The target is a bacterial DUF1844 domain-containing protein.

Target sequence: MDEKSAGGIDFYTFVLSLASSAFVHLGDAPHPDTGLPGKPDLALAHQTIDILAMLREKTKGNLTAEEEQFIDHLLTDLRLRYVSRQGGKPE

Starting nanobody binder, numbered sequentially along its chain: QLQLVESGGGLVQAGGSLRLSCTASGSTFSMGWFRQGPGKEREFVAVIVVGAGFTYYVDSVKGRFTISRDNAKNTLYLQMNSLKSEDTAVYYCAASEGTNFGSDLYWGKGTRVTVSS

Here is the predicted structure of the unmutated complex.
């Protein structure tokens, strides 16, 4: 792989890498291994969102304003998707 | 190994438009654009998550740039309108396969955009 060593990892793509499980388990993105939608797993989606929220708290005071806006926007988006999926909840 | 090939860079006058393309050789989870201006560190521009419809732009390009993807062609686009001299940079396509933190991040070789006043 012919990558630039100075720019190997980036905050934005790293956070989205962590969030990938949530998008997949919400049923909103194809599974990376198969390229096909899997069945939703809302418990696992919720757990992944909680991990991102913990990351946001643990990084408090150490992010740029743009990075804060990004992770906050991502968390808001994922939480809204989660709630929307619960709206079709079984009893 | 995922391969990313950018195209569409060039010389354009301020106020003009360009559309950048990036074709991926295989499946991607997220794709995005970064840029590196003369004497500057590489900076984030925009990202899209495949299938989910999530997009995000840095404030400096909101309303002027639009990220989109043609899933059938595995091709990412960046429509750049109302270009300014500060948009002059090498633009890099980046993609993640989605499941491994940072280790699956792939980069293209870049395409140069020069905005003249």
């Amino acid at each position: 792989m012919d990558e630039k060593s100075a720019g190997g990892i980036d905050f934005y793509t790293f956070v989205l890498s962590l969030a990938s499980s949530a998008f997949v388990h919400l049923g909103d993105a194809p599974h990376p291994d198969t390229g096909l939608p899997g069945k939703p797993d809302l418990a696992l989606a919720h757990q992944t969102i909680d991990i991102l929220a913990m990351l946001r708290e643990k990084t408090k005071g150490n992010l740029t304003a743009e990075e804060e806006q990004f992770i906050d926007h991502l968390l808001t988006d994922l939480r809204l998707r989660y709630v929307s999926r619960q709206g079709g909840k079984p009893e | 190994q995922l391969q990313l090939v950018e195209s569409g860079g060039g010389l354009v006058q301020a106020g003009g438009s360009l559309r950048l393309s990036c074709t991926a050789s295989g499946s991607t989870f997220s794709m995005g654009w970064f840029r590196q201006g003369p004497g500057k560190e590489r900076e984030f521009v925009a990202v899209i998550v495949v299938g989910a419809g999530f997009t995000y732009y840095v404030d400096s390009v909101k309303g002027r740039f639009t990220i989109s993807r043609d899933n059938a062609k595995n091709t990412l686009y960046l429509q750049m309108n109302s270009l300014k001299s500060e948009d002059t940079a090498v633009y890099y396509c980046a993609a993640s396969e989605g499941t491994n933190f940072g280790s699956d991040l792939y980069w293209g070789k870049g395409t140069r955009v020069t905005v003249s006043s």

All structures and binding effects described here come from computation, and none has been measured.

## Variant 1

Binder A52 rests against target F23 and D28, and its backbone hydrogen-bonds to R81 and the D28 backbone. What does A to L at position 52 do?

The predicted effect is strongly negative. No reliable binding arrangement emerges, perhaps because leucine is too bulky for this close approach.

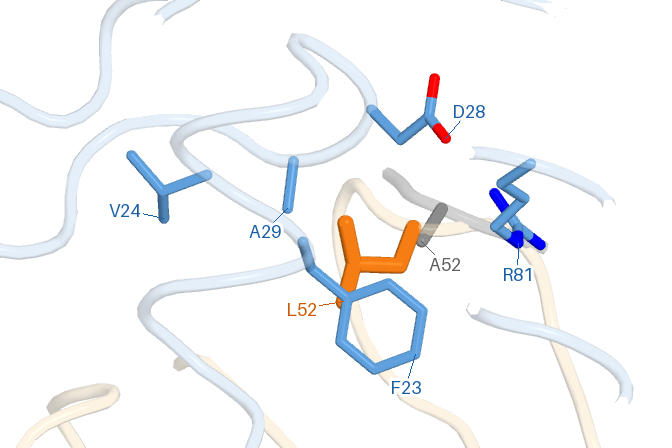
A to L at position 52, overlaid on the earlier pose near target F23, D28 and R81, with the old side chain gray, the new one orange and target residues blue. Throughout, dashed lines are the polar contacts of just the one model drawn; only those that persist from model to model count as bonds in the text.

## Variant 2

The backbone of binder G98 hydrogen-bonds to target S20, and that of binder N100 to target S17, while binder G51 and G102 only graze the target. What follows from G to Y at position 51, G to F at 98, N to T at 100 and G to H at 102?

Together they have a negative predicted effect. The new Y51 and F98 meet target P30 and P32, respectively, and T100 keeps its bond. Losing the hydrogen bonds to target S20 and F70 may outweigh the added packing.

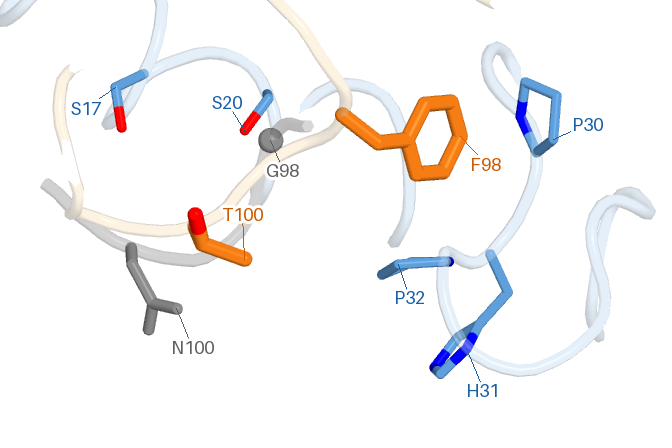
G to F at position 98 and N to T at 100, near target S17, S20 and P32.

## Variant 3

Binder F29 lies against target S20 and F23, and binder G51 brushes target D28 and P30. How do F to W at position 29 and G to K at 51 fare?

The prediction is strongly negative. W29 adds target A29 and P32, and K51 reaches target P30, but binder A52 loses its hold on target D28. The larger side chains may displace that binder loop.

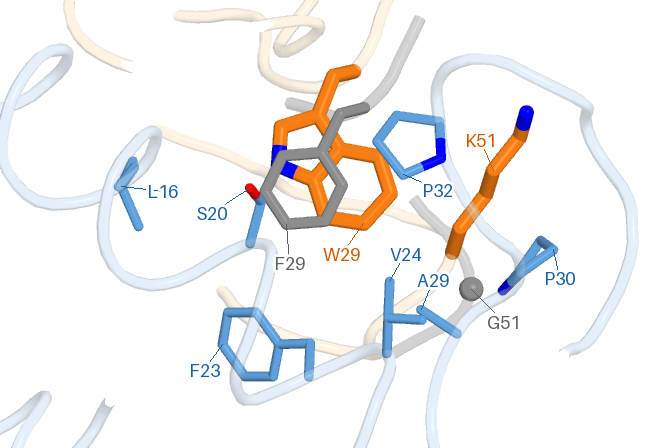
F to W at position 29 and G to K at 51, near target F23, P30 and P32.

## Variant 4

Binder V47 touches target L16, while binder Y56 contacts target Q69, F70 and H73 and hydrogen-bonds to the F70 backbone. What about V to W at position 47 with Y to Q at 56?

The predicted effect is strongly negative, leaving no dependable model of the complex. Crowding at 47 or losing the ring at 56 could be responsible.

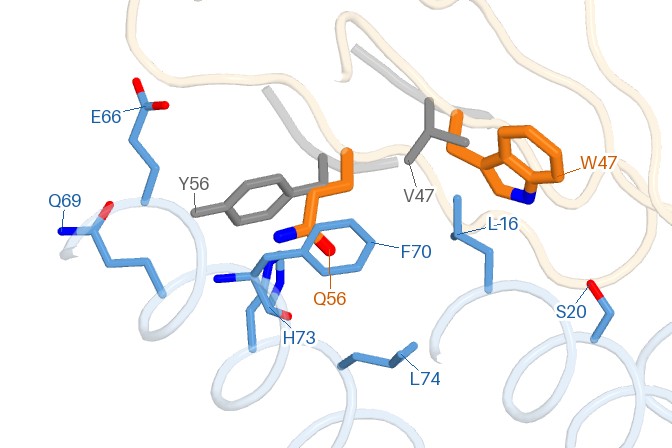
V to W at position 47 and Y to Q at 56, near target L16, F70 and H73.

## Variant 5

Binder F54 sits among target F23, F70, H73, L74 and D77, whereas binder S96 has no lasting contact. What happens with F to M at position 54 and S to K at 96?

The computed effect is strongly negative, and the binder cannot be placed reliably. Flexible methionine may fill the ring's site poorly, though the lysine could also contribute.

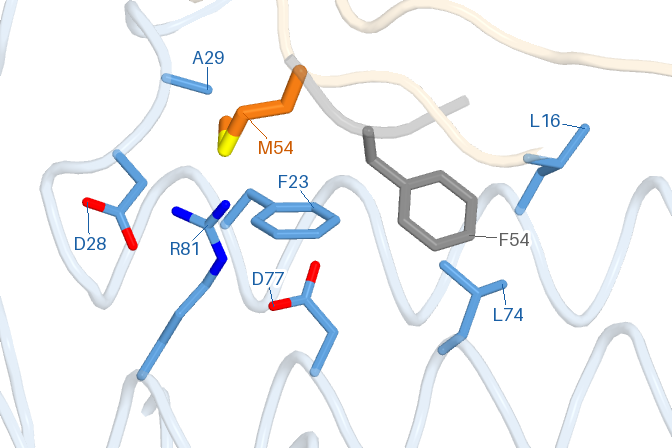
F to M at position 54, near target F23, L74 and D77.

## Variant 6

Binder A52 touches target F23 and D28, with backbone hydrogen bonds to D28 and R81. How does A to K at position 52 turn out?

Its predicted effect is negative. K52 keeps those bonds but loses target F23, despite new packing elsewhere on target A29 and P30. Alongside the leucine result, this suggests that a small side chain fits best.

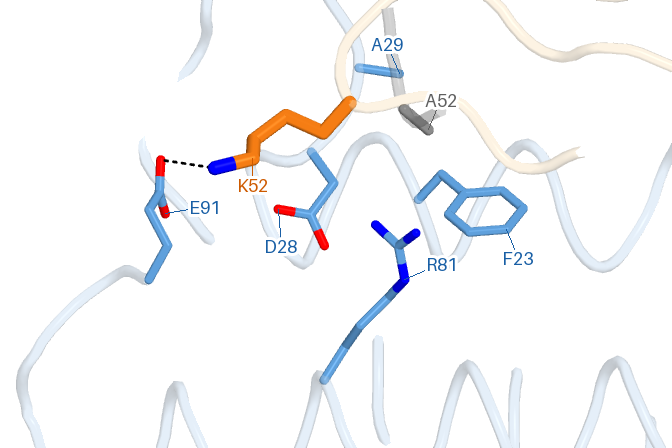
A to K at position 52, near target F23, D28 and R81.

## Variant 7

Binder F29 contacts target S20 and F23, and binder T99 skims target S20, P32 and D33. What comes of F to Y at position 29 with T to I at 99?

The pair has a negative predicted effect. Y29 hydrogen-bonds to the target's S20 backbone and trades F23 for V24, A29 and P32. Binder I99 covers target S20, S21, V24 and P32. These richer contacts do not explain the decline.

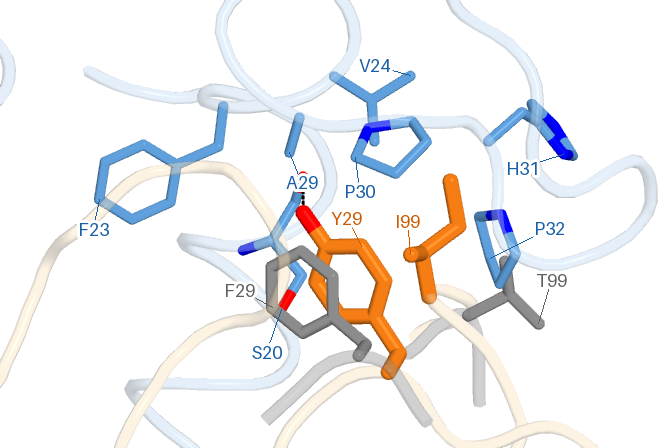
F to Y at position 29 and T to I at 99, near target S20, V24 and P32.

## Variant 8

With binder F29 still against target S20 and F23, what does F to H at position 29 do?

The modelled effect is negative. H29 shifts to target V24 and P32 and hydrogen-bonds to the P30 backbone, while binder F34 loses target D10. The smaller, more polar ring may cover this patch less well.

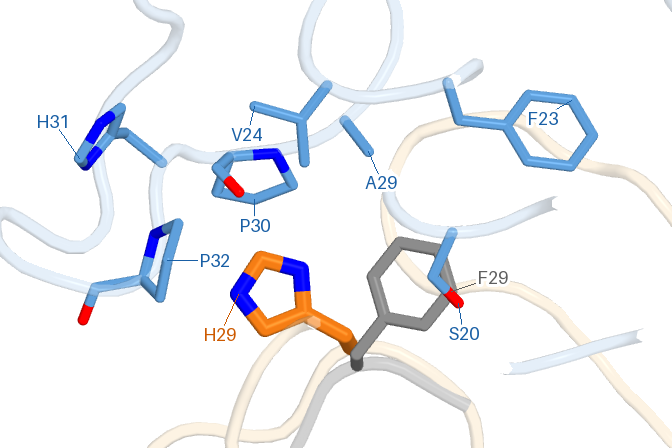
F to H at position 29, near target V24, P30 and P32.

## Variant 9

Binder S30 makes no consistent contact, and binder T99 only grazes target S20, P32 and D33. How do S to Y at position 30 and T to L at 99 fare?

The predicted effect is positive, and both swaps enter the parent sequence, on which later variants are built. Y30 lies against target L16 and hydrogen-bonds to S17 and the T13 backbone, while binder L99 meets target S21 and P32. Either or both may help by filling unused space along the target helix.

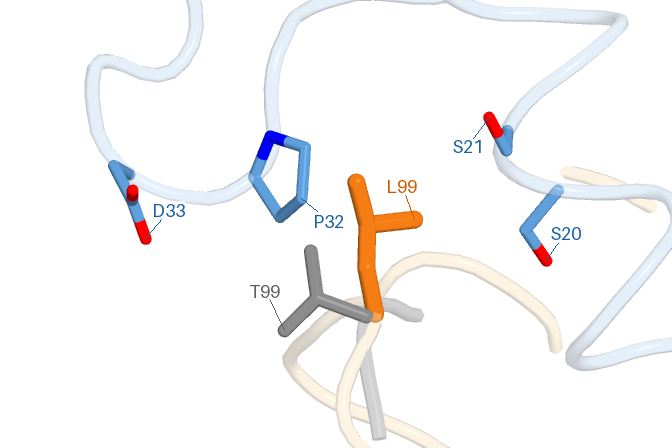
T to L at position 99, near target S21 and P32.

## Variant 10

Binder F54 now touches target F23, H73, L74 and D77, and binder Y56 engages target Q69, F70 and H73. What follows from F to I at position 54 and Y to S at 56?

The prediction is strongly negative, with no trustworthy bound arrangement. As in variants 4 and 5, removing rings probably takes away broad packing against this helix.

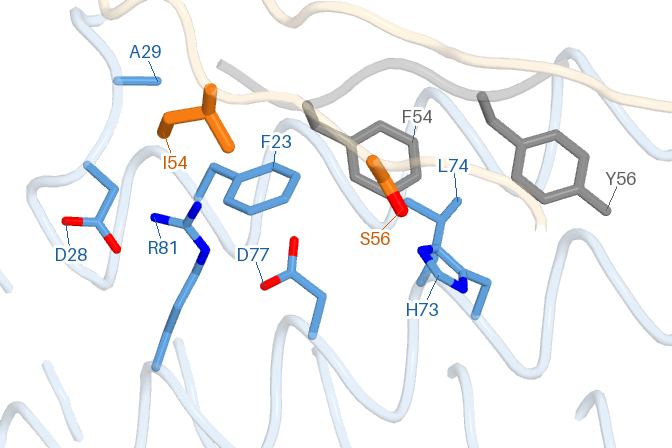
F to I at position 54 and Y to S at 56, near target H73, L74 and D77.

## Variant 11

Binder V47 rests on target L16. What does V to F at position 47 do?

It has a negative predicted effect. F47 still touches target L16, but binder Y30 loses its bond to target T13, and binder A52 its packing on target D28. The extra bulk may unsettle its neighbours.

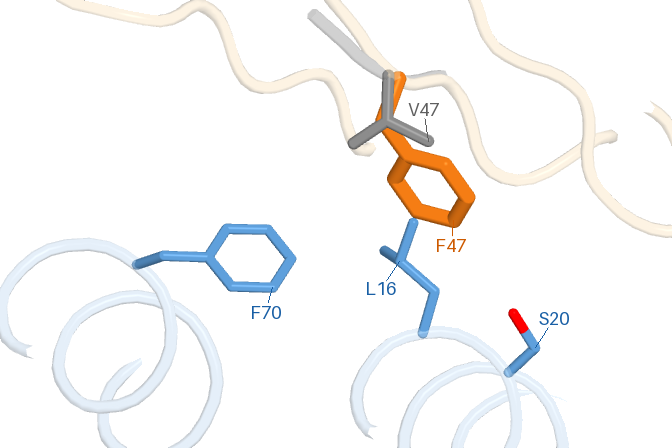
V to F at position 47, near target L16, S20 and F70.

## Variant 12

In the current parent sequence, binder F29 contacts target S20, V24 and P32. What happens with F to Y at position 29 alone?

The predicted effect is positive, and Y29 is carried forward. It touches the same residues, while binder Y30 loses its bond to target S17 and binder L99 loses target P32, so contacts do not explain the gain. The contrast with variant 7 suggests that tyrosine's value depends on binder positions 30 and 99.

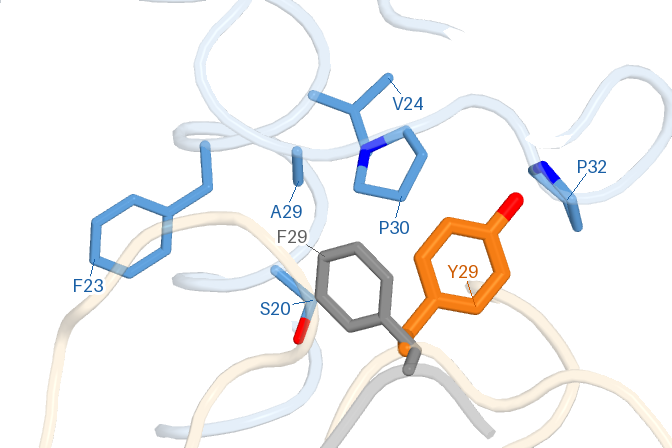
F to Y at position 29, near target S20, V24 and P32.

## Variant 13

Binder G53 lies just within reach of target R81. What does G to E at position 53 change?

The predicted effect is about neutral, and the swap is not kept. Despite their opposite charges, E53 hardly engages target R81, which may be why little changes. Binder Y92 and W107 pick up target A6 without evident benefit.

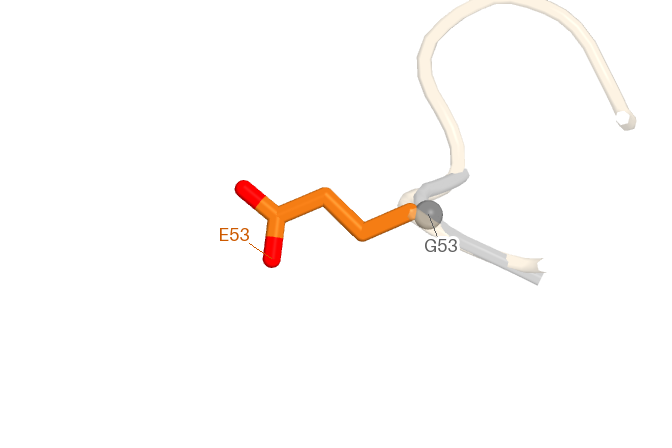
G to E at position 53, with no target residue near enough to draw.

## Variant 14

Binder G51 skims target D28, A29 and P30, and binder Y56 touches target Q69, F70 and H73, hydrogen-bonding to Q69 and the F70 backbone. Binder E97 has no stable contact, and binder F101 meets target F14, S17 and L18. What comes of G to D at position 51, Y to H at 56, E to R at 97 and F to L at 101?

The combined predicted effect is positive, and all join the parent sequence. H56 keeps the ring's packing and hydrogen-bonds to target H73 instead. Binder D51 meets target P30, binder L101 touches target I9, F14 and S17, and binder R97 stays unengaged. Binder Y29 gains target A29 and P30, bonding to the P30 backbone, which may offset binder A52 releasing target D28. No swap can be credited alone.

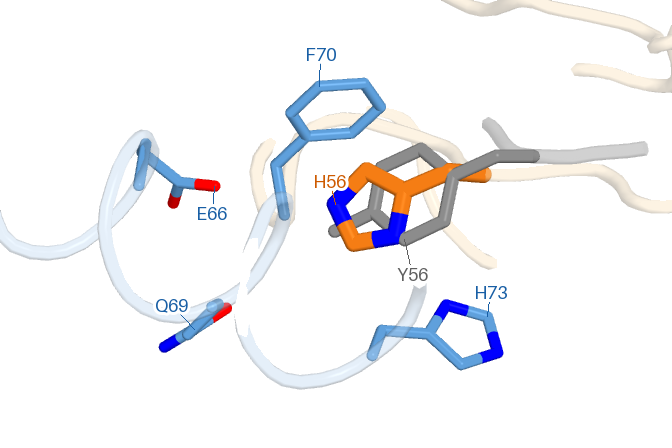
Y to H at position 56, near target Q69, F70 and H73.

## Variant 15

Binder D51 leans on target P30. How does D to V at position 51 fare?

The computed effect is negative. V51 moves to target A29, and binder Y29 loses its grip on target A29 and P30. Aspartate may therefore help seat the tyrosine against this loop.

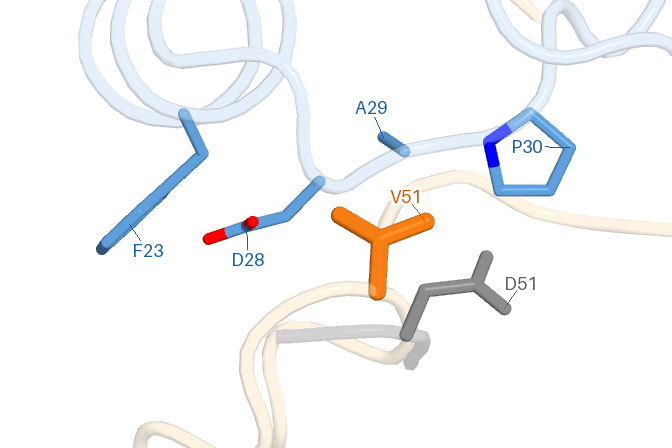
D to V at position 51, near target A29 and P30.

## Variant 16

Binder D51 touches target P30, binder F54 and H56 line the target helix between Q69 and D77, and binder L101 meets target I9, F14 and S17. What about D to A at position 51, F to Y at 54, H to Y at 56 and L to F at 101?

The predicted effect is strongly negative. Y56 and F101 recover their earlier contacts, and Y54 adds target F23 and a hydrogen bond to H73. Binder A51 touches target A29 and P30, where binder Y29 loses its packing. That loss, or a hydroxyl crowded in at 54, might be the cost.

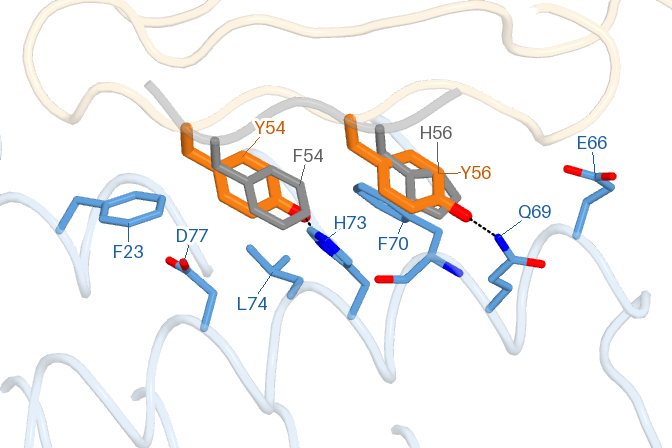
F to Y at position 54 and H to Y at 56, near target F23, F70 and H73.

## Variant 17

Binder Y29 contacts target S20, V24, A29 and P30 and hydrogen-bonds to the P30 backbone, while binder S103 has no regular partner. What follows from Y to W at position 29 and S to D at 103?

The prediction is strongly negative. W29 spreads onto target H31 and P32 but loses S20 and the hydrogen bond, and binder D103 stays unengaged. As in variant 3, tryptophan may be too large, though neither variant isolates it.

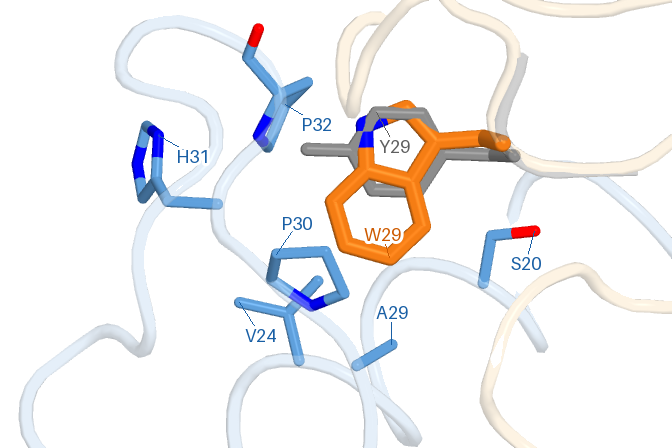
Y to W at position 29, near target S20, P30 and P32.

## What this target wants

The best design overall is variant 14, predicted to be far better than the start, with a confidently modelled interface.

Final sequence: QLQLVESGGGLVQAGGSLRLSCTASGSTYYMGWFRQGPGKEREFVAVIVVDAGFTHYVDSVKGRFTISRDNAKNTLYLQMNSLKSEDTAVYYCAASRGLNLGSDLYWGKGTRVTVSS

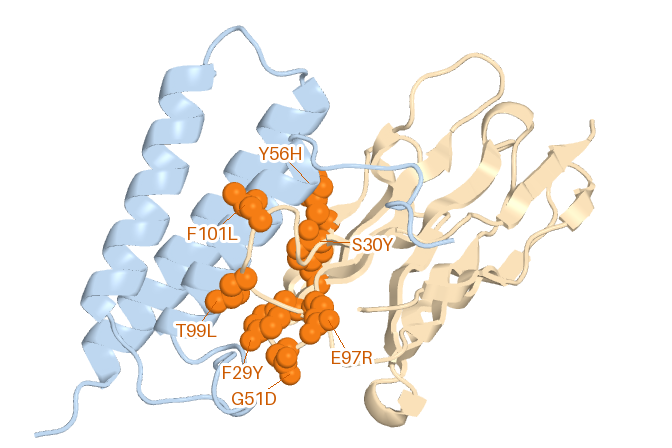
The whole final complex, with the target pale blue, the binder pale orange and side chains that differ from the start as orange spheres.

The predictions favor rings against the target helix spanning Q69 to D77: phenylalanine at binder position 54, and a hydrogen-bonding ring such as histidine or tyrosine at 56. Along the target's I9 to V24 stretch, they favor binder Y30, L99 and L101, although each arrived with other swaps. Binder F34, F44, V49 and L105 supply further hydrophobic packing there. At the target loop around P30, they favor binder Y29 once Y30 and L99 are present, with aspartate preferred over valine at 51.

They also favor keeping binder V47 and A52 small. They disfavor variants that remove the rings at 54 or 56 or place tryptophan at 29, and added contacts often bring no predicted gain when existing ones are disturbed.